Interviewer: A phenylalanine on a strand, with a proline-bearing loop nearby, marks this site on tRNA pseudouridine(55) synthase from Tetraselmis sp. GSL018. The binder is a nanobody, numbered sequentially rather than by an antibody scheme.

The target is: MKEGESEKEKTYGALVWTSRALSEEDVDLISNTKDLAIQQATPVRVLHRRAALTRERSIIEMRCHPIPGRPNYAFLVLRTSAGTYIKEFVHGDFGRTLPNLGSLLGCSAEILQLDVLDIHLDFL

The starting nanobody is: QVQLQESGGGLVQAGGSLRLSCAAAGRNFSIDVMGWFRQAPGKEREFVGTMLWSVGWTYYADSVKGRFIISRDNAKNTVYLQMNSLKPEDTAVYYCAAVVKNTVTGRLYEYWGQGTQVTVSS

Modelled complex:
């Protein structure tokens, strides 16, 4: 990522798995989510090199696209405030990120792939 | 309002290849997902593969994984289905379908093409 991205919104694409099939109502819930405030403790996976803090972050918007024929899998597109840990938003990090995708859906969720799609920065 | 038009179907021998195209046209739309489906006579419509447009990530049905490749041309709002190692079981009408941004996002595919016939002879 380019320098300065920690102060800017970012857009991510993810492939996710959920422990139950996603209904139309689940998809609507996720896709109509706007400006969701989350409390995110420093992820367990980075505690060896990061201060143990809890930060408020924002899931500004999401879109959810279930994979036809594989109702436990979906593409997820997210736009978030800077510094948001997307993996932990998906799997919940043992409840250390809340709300998380699993808590919104009432099931478990895992992230299978993640990529940064867009970095909203001023360019010289 | 998006219109989808498939092309490239035809007759091909088993083991052969064929490339389908699906162009999306309309005003003030942005594609979020494009997918390919197929329907053989007397059978239910079957998922073939899908692409998350923004990143080009693909996901395929097990029956075609490793043989079919979805690709895109962003400038033309066109998705392609390269079908390799074709089998008689791949005979079907192939449909493209789309989800666009600024619609009921994440619901069933809202826009469908008219279909193109693919026939694989033994």
């Amino acid at each position: 990522m380019k320098e300065g991205e920690s102060e800017k919104e970012k857009t991510y694409g993810a492939l996710v798995w959920t422990s139950r099939a996603l209904s139309e109502e689940d998809v609507d819930l996720i896709s109509n989510t706007k400006d969701l405030a989350i409390q995110q403790a420093t992820p367990v996976r980075v505690l060896h090199r990061r201060a143990a803090l809890t930060r408020e972050r924002s899931i500004i918007e999401m879109r959810c696209h279930p994979i036809p024929g594989r109702p436990n899998y979906a593409f997820l597109v997210l736009r978030t405030s800077a510094g948001t840990y997307i993996k932990e938003f998906v799997h919940g990090d043992f409840g250390r990120t809340l709300p998380n995708l699993g808590s919104l859906l009432g099931c478990s969720a895992e992230i299978l792939q993640l990529d940064v799609l867009d970095i909203h920065l001023d360019f010289l | 309002q998006v219109q989808l038009q498939e092309s490239g179907g035809g007759l091909v021998q088993a083991g052969g290849s064929l490339r389908l195209s699906c162009a999306a046209a309309g005003r003030n739309f942005s594609i979020d997902v494009m997918g390919w489906f197929r329907q053989a006579p007397g059978k239910e419509r079957e998922f073939v593969g899908t692409m998350l447009w923004s990143v080009g990530w693909t996901y395929y049905a097990d029956s075609v994984k490793g043989r079919f490749i979805i690709s895109r041309d962003n400038a033309k709002n066109t998705v392609y289905l390269q079908m390799n190692s074709l089998k008689p079981e791949d005979t079907a009408v192939y449909y493209c379908a789309a989800v666009v941004k600024n619609t009921v996002t994440g619901r069933l595919y809202e826009y469908w093409g008219q279909g193109t016939q693919v026939t694989v002879s033994s």

What kind of evidence are we discussing?

Designer: Every structure and outcome here is a computer prediction, not a measurement.

Interviewer: Call the best design so far the template. What does the swap K101R do in CDR3?

Designer: It scores level with the template, so it is not kept. The binder's Lys101 lies against the target's Arg63, positive beside positive. Arginine retains that charge and only grazes the target's Glu61 and Arg63.

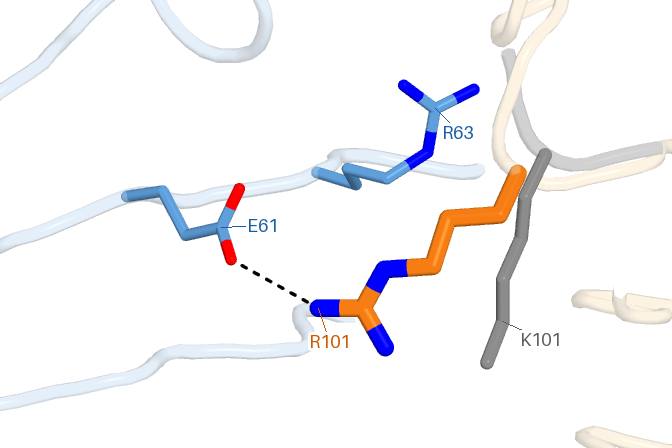
K101R near target Glu61 and Arg63, with the old side chain gray, the new one orange and target residues blue. Each close-up shows one of several predicted models, with close polar atoms joined by dashes; only those that persist from model to model count as bonds in the text.

Interviewer: What about K101H with V104I, both in CDR3?

Designer: The predicted effect is neutral, and the template stands. Histidine keeps the contact with target Arg63 and adds target Phe123. Isoleucine brushes target Asn32, where valine has no steady partner. Removing the like charge brings no evident gain in this pairing.

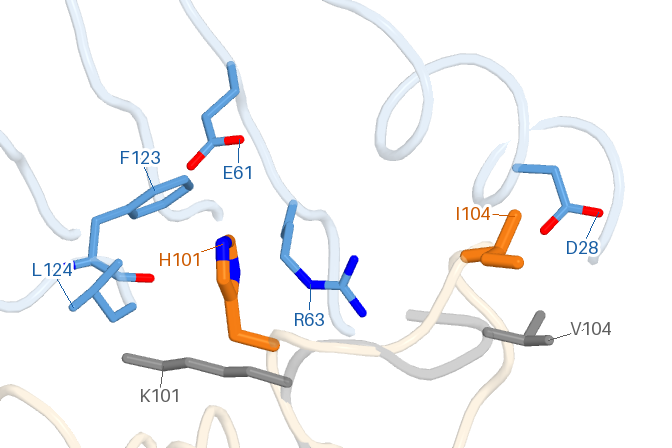
K101H and V104I with target Asp28, Glu61, Arg63, Phe123 and Leu124.

Interviewer: And G106D, in the same loop?

Designer: It scores far below the template. Glycine sits just within reach of target Val27, while the aspartate variant cannot be placed reliably. A charged side chain may fit poorly by that nonpolar residue, or the loop may need glycine's flexibility.

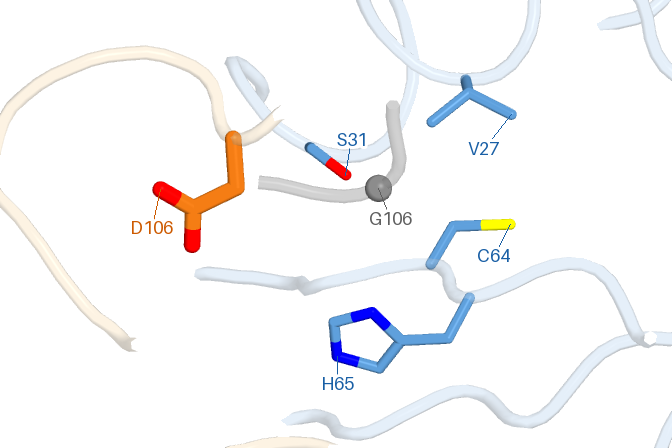
G106D laid onto the earlier pose, with target Val27, Ser31, Cys64 and His65.

Interviewer: How does T50M fare in CDR2?

Designer: It is expected to hurt. Threonine rests on Phe75, that phenylalanine of the target. Methionine reaches target Ile67 as well, but binder Phe47 loses Ile67 and binder Tyr109 loses target Pro68. The longer side chain may crowd its neighbours away.

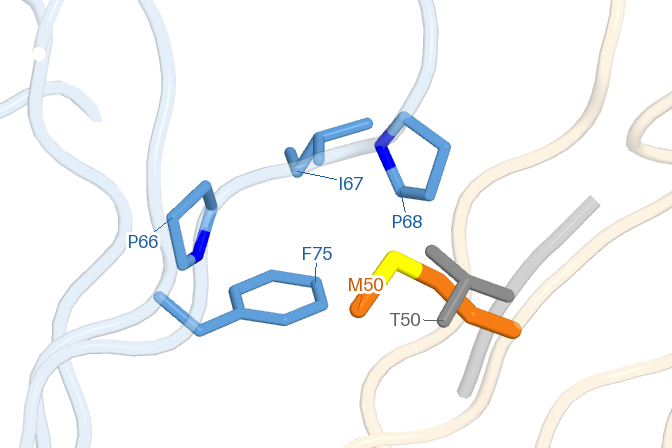
T50M with target Pro66, Ile67, Pro68 and Phe75.

Interviewer: This round pairs D32N in CDR1 with Y109W in CDR3. What happens?

Designer: The pair is predicted to diminish binding sharply. In the template, binder Asp32 forms a salt bridge with target Arg63 and a hydrogen bond to target His65, while binder Tyr109 leans on target Pro68. The variant has no dependable pose. Lost charge, added bulk or both could be responsible.

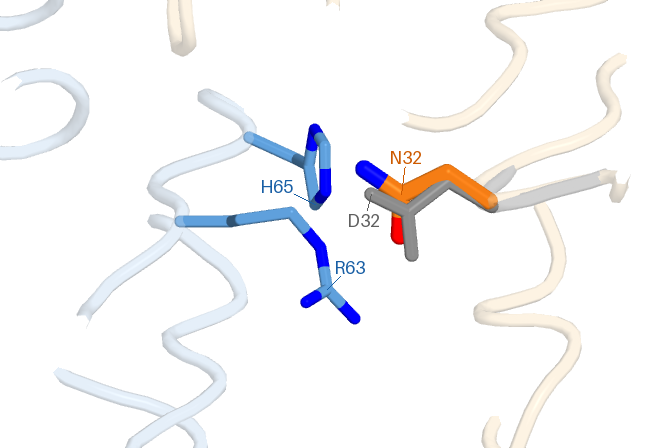
D32N laid onto the earlier pose, with target Arg63 and His65.

Interviewer: What does V99T do in CDR3?

Designer: The predicted effect is positive, and this becomes the template. Both side chains only skim target His65. The gains lie further along the loop: binder Thr105 now meets and hydrogen-bonds to target Asn32, and binder Gly106 makes a backbone hydrogen bond to target Asp28. A polar group of similar size may let CDR3 settle differently.

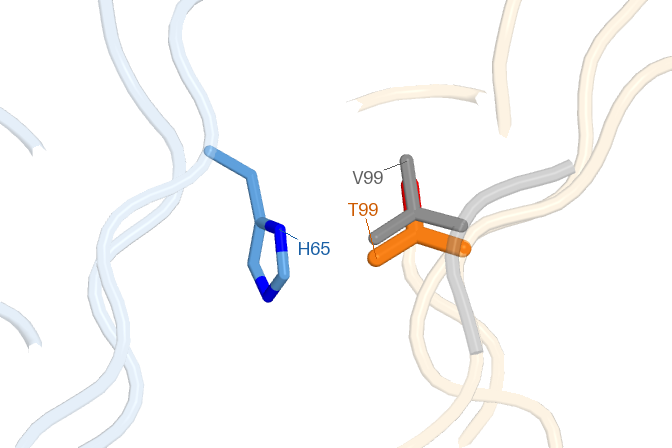
V99T beside target His65.

Interviewer: And L108P, also in CDR3?

Designer: Predicted binding is essentially unchanged, so leucine stays. Proline gives up leucine's contact with target Pro66, and binder Thr105 lets go of target Asp28 and Asn32. The contacts don't explain why those losses cost so little.

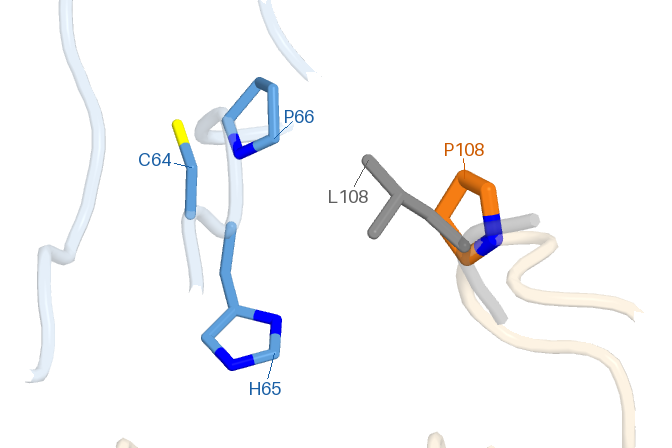
L108P with target Cys64, His65 and Pro66.

Interviewer: What comes of S30K in CDR1 with W57Y in CDR2?

Designer: Together they score above the template, and both carry forward. Lysine grazes target Leu124, where serine has no stable contact. Tryptophan spreads across the target's strands, covering Gly13 to Leu15, Phe75 and Gln113 to Asp115. Tyrosine covers less, but adds hydrogen bonds to the backbone of target Leu114 and Asp115 and to the Asp115 side chain.

Neighbours take up what it leaves: binder Leu52 and Val55 reach target Gly13, and binder Tyr59 reaches target Leu15. Binder Thr105 loses target Asp28 and Asn32. This round alone cannot divide the credit between the swaps.

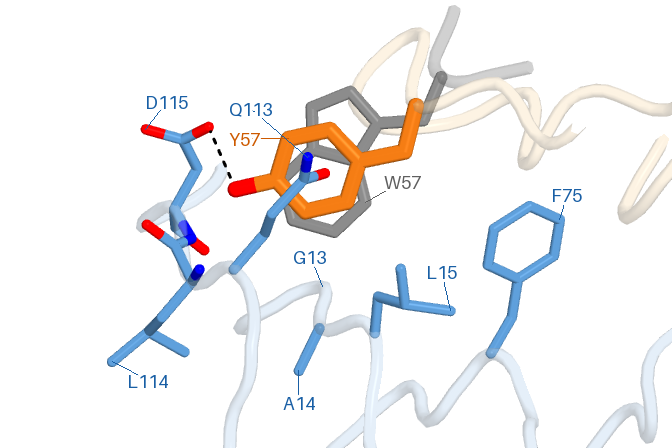
W57Y with target Gly13 to Leu15, Phe75 and Gln113 to Asp115.

Interviewer: How about K30R with Y57W, at those same positions?

Designer: The predicted effect is strongly negative. Arginine, like lysine, only brushes target Leu124. Tryptophan regains its broad footprint but lacks tyrosine's hydrogen bonds. Binder Leu52 and Val55 also lose target Gly13, and binder Tyr59 loses target Tyr73. That suggests position 57, though two things change at once.

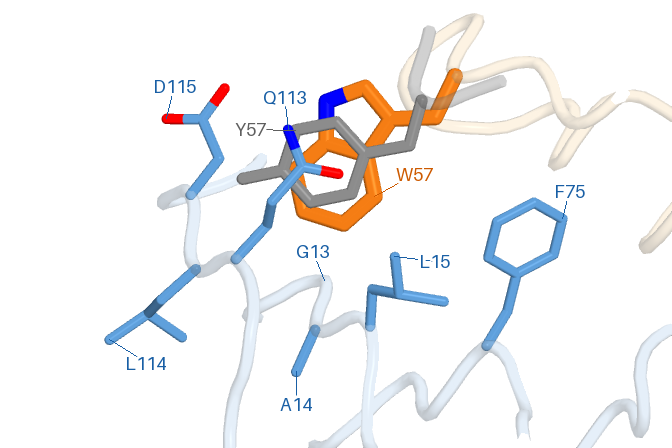
Y57W with target Gly13 to Leu15, Phe75 and Gln113 to Asp115.

Interviewer: And Y57W by itself?

Designer: It too scores far below the template, which keeps its tyrosine. The same hydrogen bonds and neighbouring contacts disappear with binder Lys30 untouched, isolating position 57. I infer that these strands suit a ring with a hydroxyl for hydrogen bonding better than a larger ring.

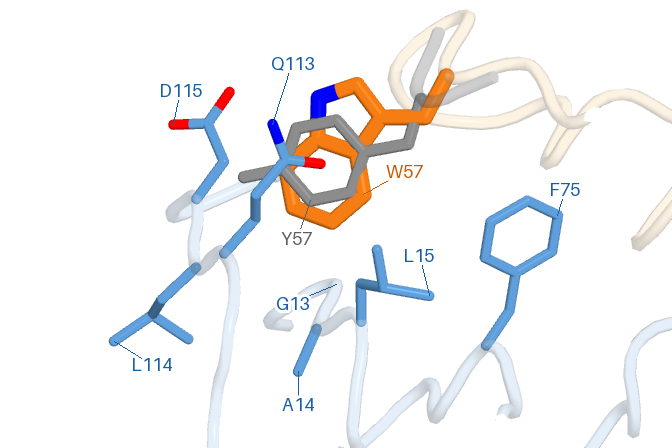
Y57W among target residues including Phe75, Leu114 and Asp115.

Interviewer: What does Y59D do in CDR2?

Designer: It is expected to hurt badly. Tyrosine lies against target Leu15, Ile67, Arg70 and Tyr73, and with aspartate no convincing complex emerges. A short, charged side chain probably cannot cover that largely nonpolar patch, even with an arginine nearby.

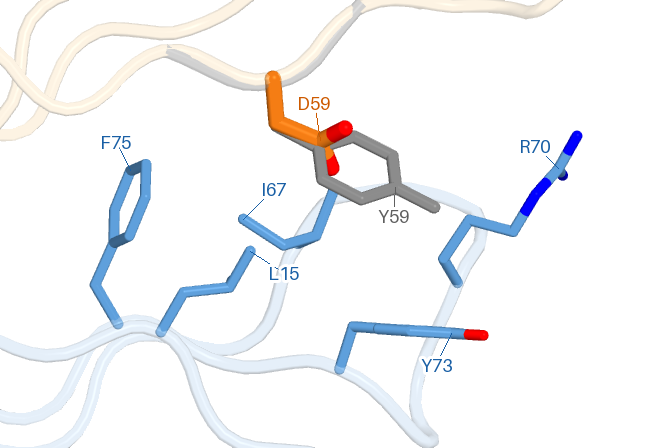
Y59D laid onto the earlier pose, with target Leu15, Ile67, Arg70, Tyr73 and Phe75.

Interviewer: And M51E, in the same loop?

Designer: That is predicted to diminish binding greatly. Methionine makes only glancing contact with target Phe75, yet the glutamate variant has no reliable placement. So light a contact doesn't explain the loss. Methionine may instead support the nanobody's own fold, where a charge would be disruptive.

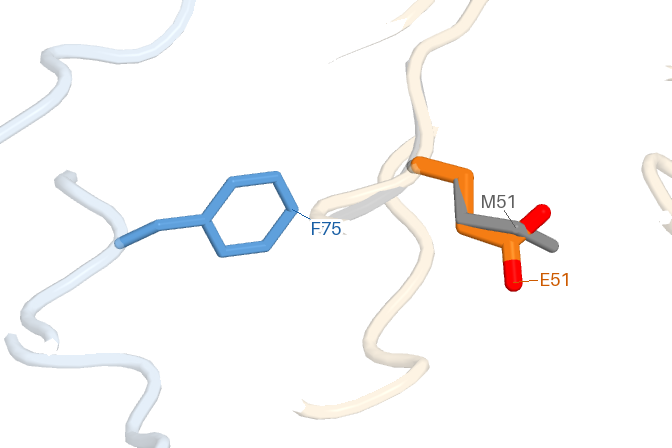
M51E laid onto the earlier pose, with target Phe75.

Interviewer: What about D32S in CDR1 with Y57H in CDR2?

Designer: The variant scores far below the template. Aspartate's links to target Arg63 and His65 and tyrosine's bonds to target Leu114 and Asp115 are all at stake. The new pose is too uncertain to show what survives, and neither swap can be blamed alone.

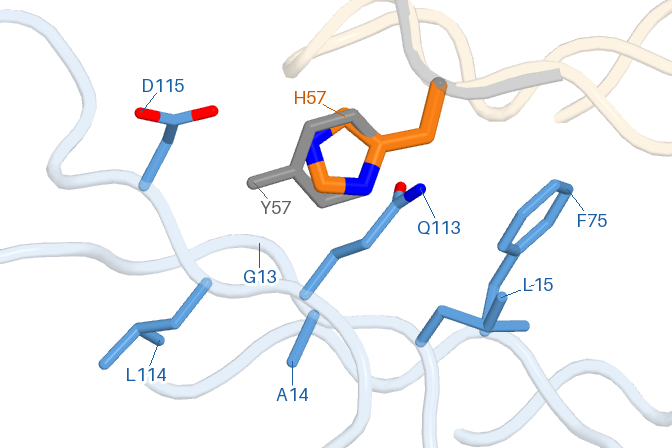
Y57H laid onto the earlier pose, with target residues including Phe75, Leu114 and Asp115.

Interviewer: How does N102W fare in CDR3?

Designer: Its predicted effect is large and negative. Asparagine has no lasting contact with the target, and the tryptophan variant finds no trustworthy pose, so contacts offer no explanation. Perhaps the bulky ring disturbs the loop's shape.

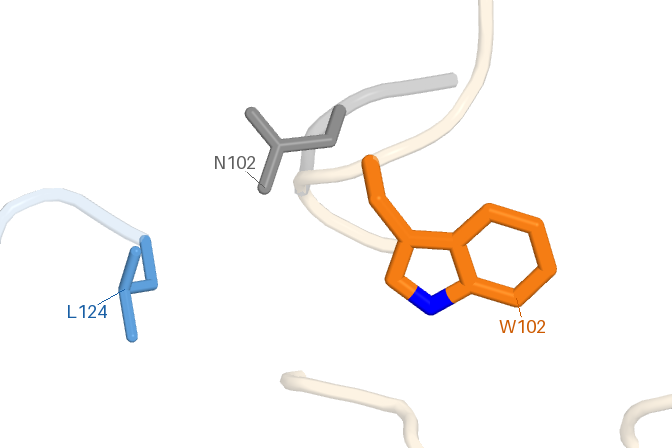
N102W laid onto the earlier pose, with target Leu124.

Interviewer: And T50W with Y57I, both in CDR2?

Designer: They are expected to hurt, so the template holds. Tryptophan adds target Pro68 to threonine's contact with Phe75. Isoleucine touches target Phe75 and Leu117, without tyrosine's hydrogen bonds. The binder shifts: its Leu52 gains target His65, its Asp32 loses that residue, and its Phe47 leaves target Ile67. Either swap could contribute.

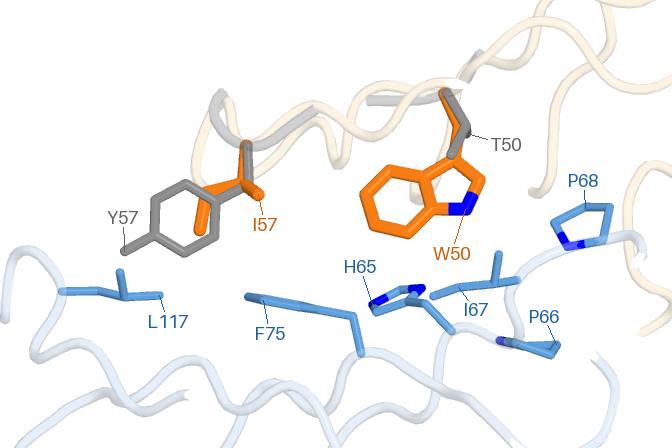
Y57I and T50W, with the old binder laid onto the new pose, near target His65 to Pro68, Phe75 and Leu117.

Interviewer: What does Y109S do in CDR3?

Designer: It is predicted to boost binding greatly, and it joins the template. Tyrosine rests on target Pro68, whereas serine has no steady target contact. The binder shifts, bringing its Val33 against target Ile67, Pro68 and Phe75. Binder Asp32 loses its salt bridge to target Arg63, and binder Phe47 leaves Ile67 and Pro68. Removing the ring plausibly lets the target's loop seat better, outweighing those losses.

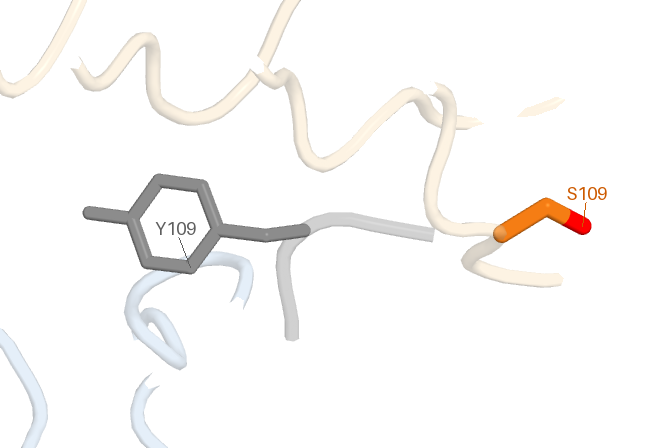
Y109S, with the old binder laid onto the new pose and no target residue close enough to draw.

Interviewer: Which design is best overall?

Designer: The one carrying S30K, W57Y, V99T and Y109S. It scores far above the start, and its interface is predicted with confidence.

Its sequence is: QVQLQESGGGLVQAGGSLRLSCAAAGRNFKIDVMGWFRQAPGKEREFVGTMLWSVGYTYYADSVKGRFIISRDNAKNTVYLQMNSLKPEDTAVYYCAATVKNTVTGRLSEYWGQGTQVTVSS

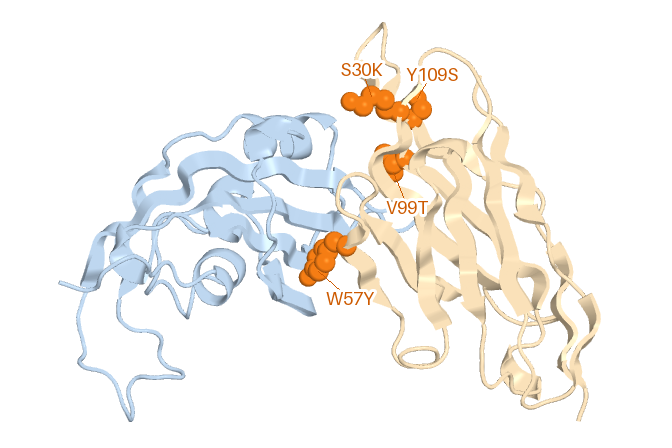
The final complex, with the target pale blue, the binder pale orange and side chains that differ from the start as orange spheres.

Interviewer: What does this target want from a binder?

Designer: On the target's strands, the predictions favor tyrosines from CDR2. Binder Tyr57 combines ring packing with hydrogen bonds, in the final pose to target Gln113, Asp115 and the Gly13 backbone. Binder Tyr59 covers target Leu15, Leu112 and Gln113. Both join binder Val33, Thr50 and Leu52 around target Phe75.

At the target's Pro66 to Arg70 loop, they favor close packing from binder Val33 and Phe37, with a small serine at binder position 109 apparently leaving room. Polar anchors sit alongside: binder Thr99 hydrogen-bonds to the backbone of target Pro66, and binder Asp32 to target His65. The salt bridge to target Arg63 appears dispensable in this pose.

In the binder, the predictions argue against tryptophan at 57 or 102, methionine at 50, and acidic residues at 51, 59 or 106. They also favor keeping Asp32, though its replacements come only in paired swaps. Positions with little target contact deserve care too, since changes there can move predicted binding a long way.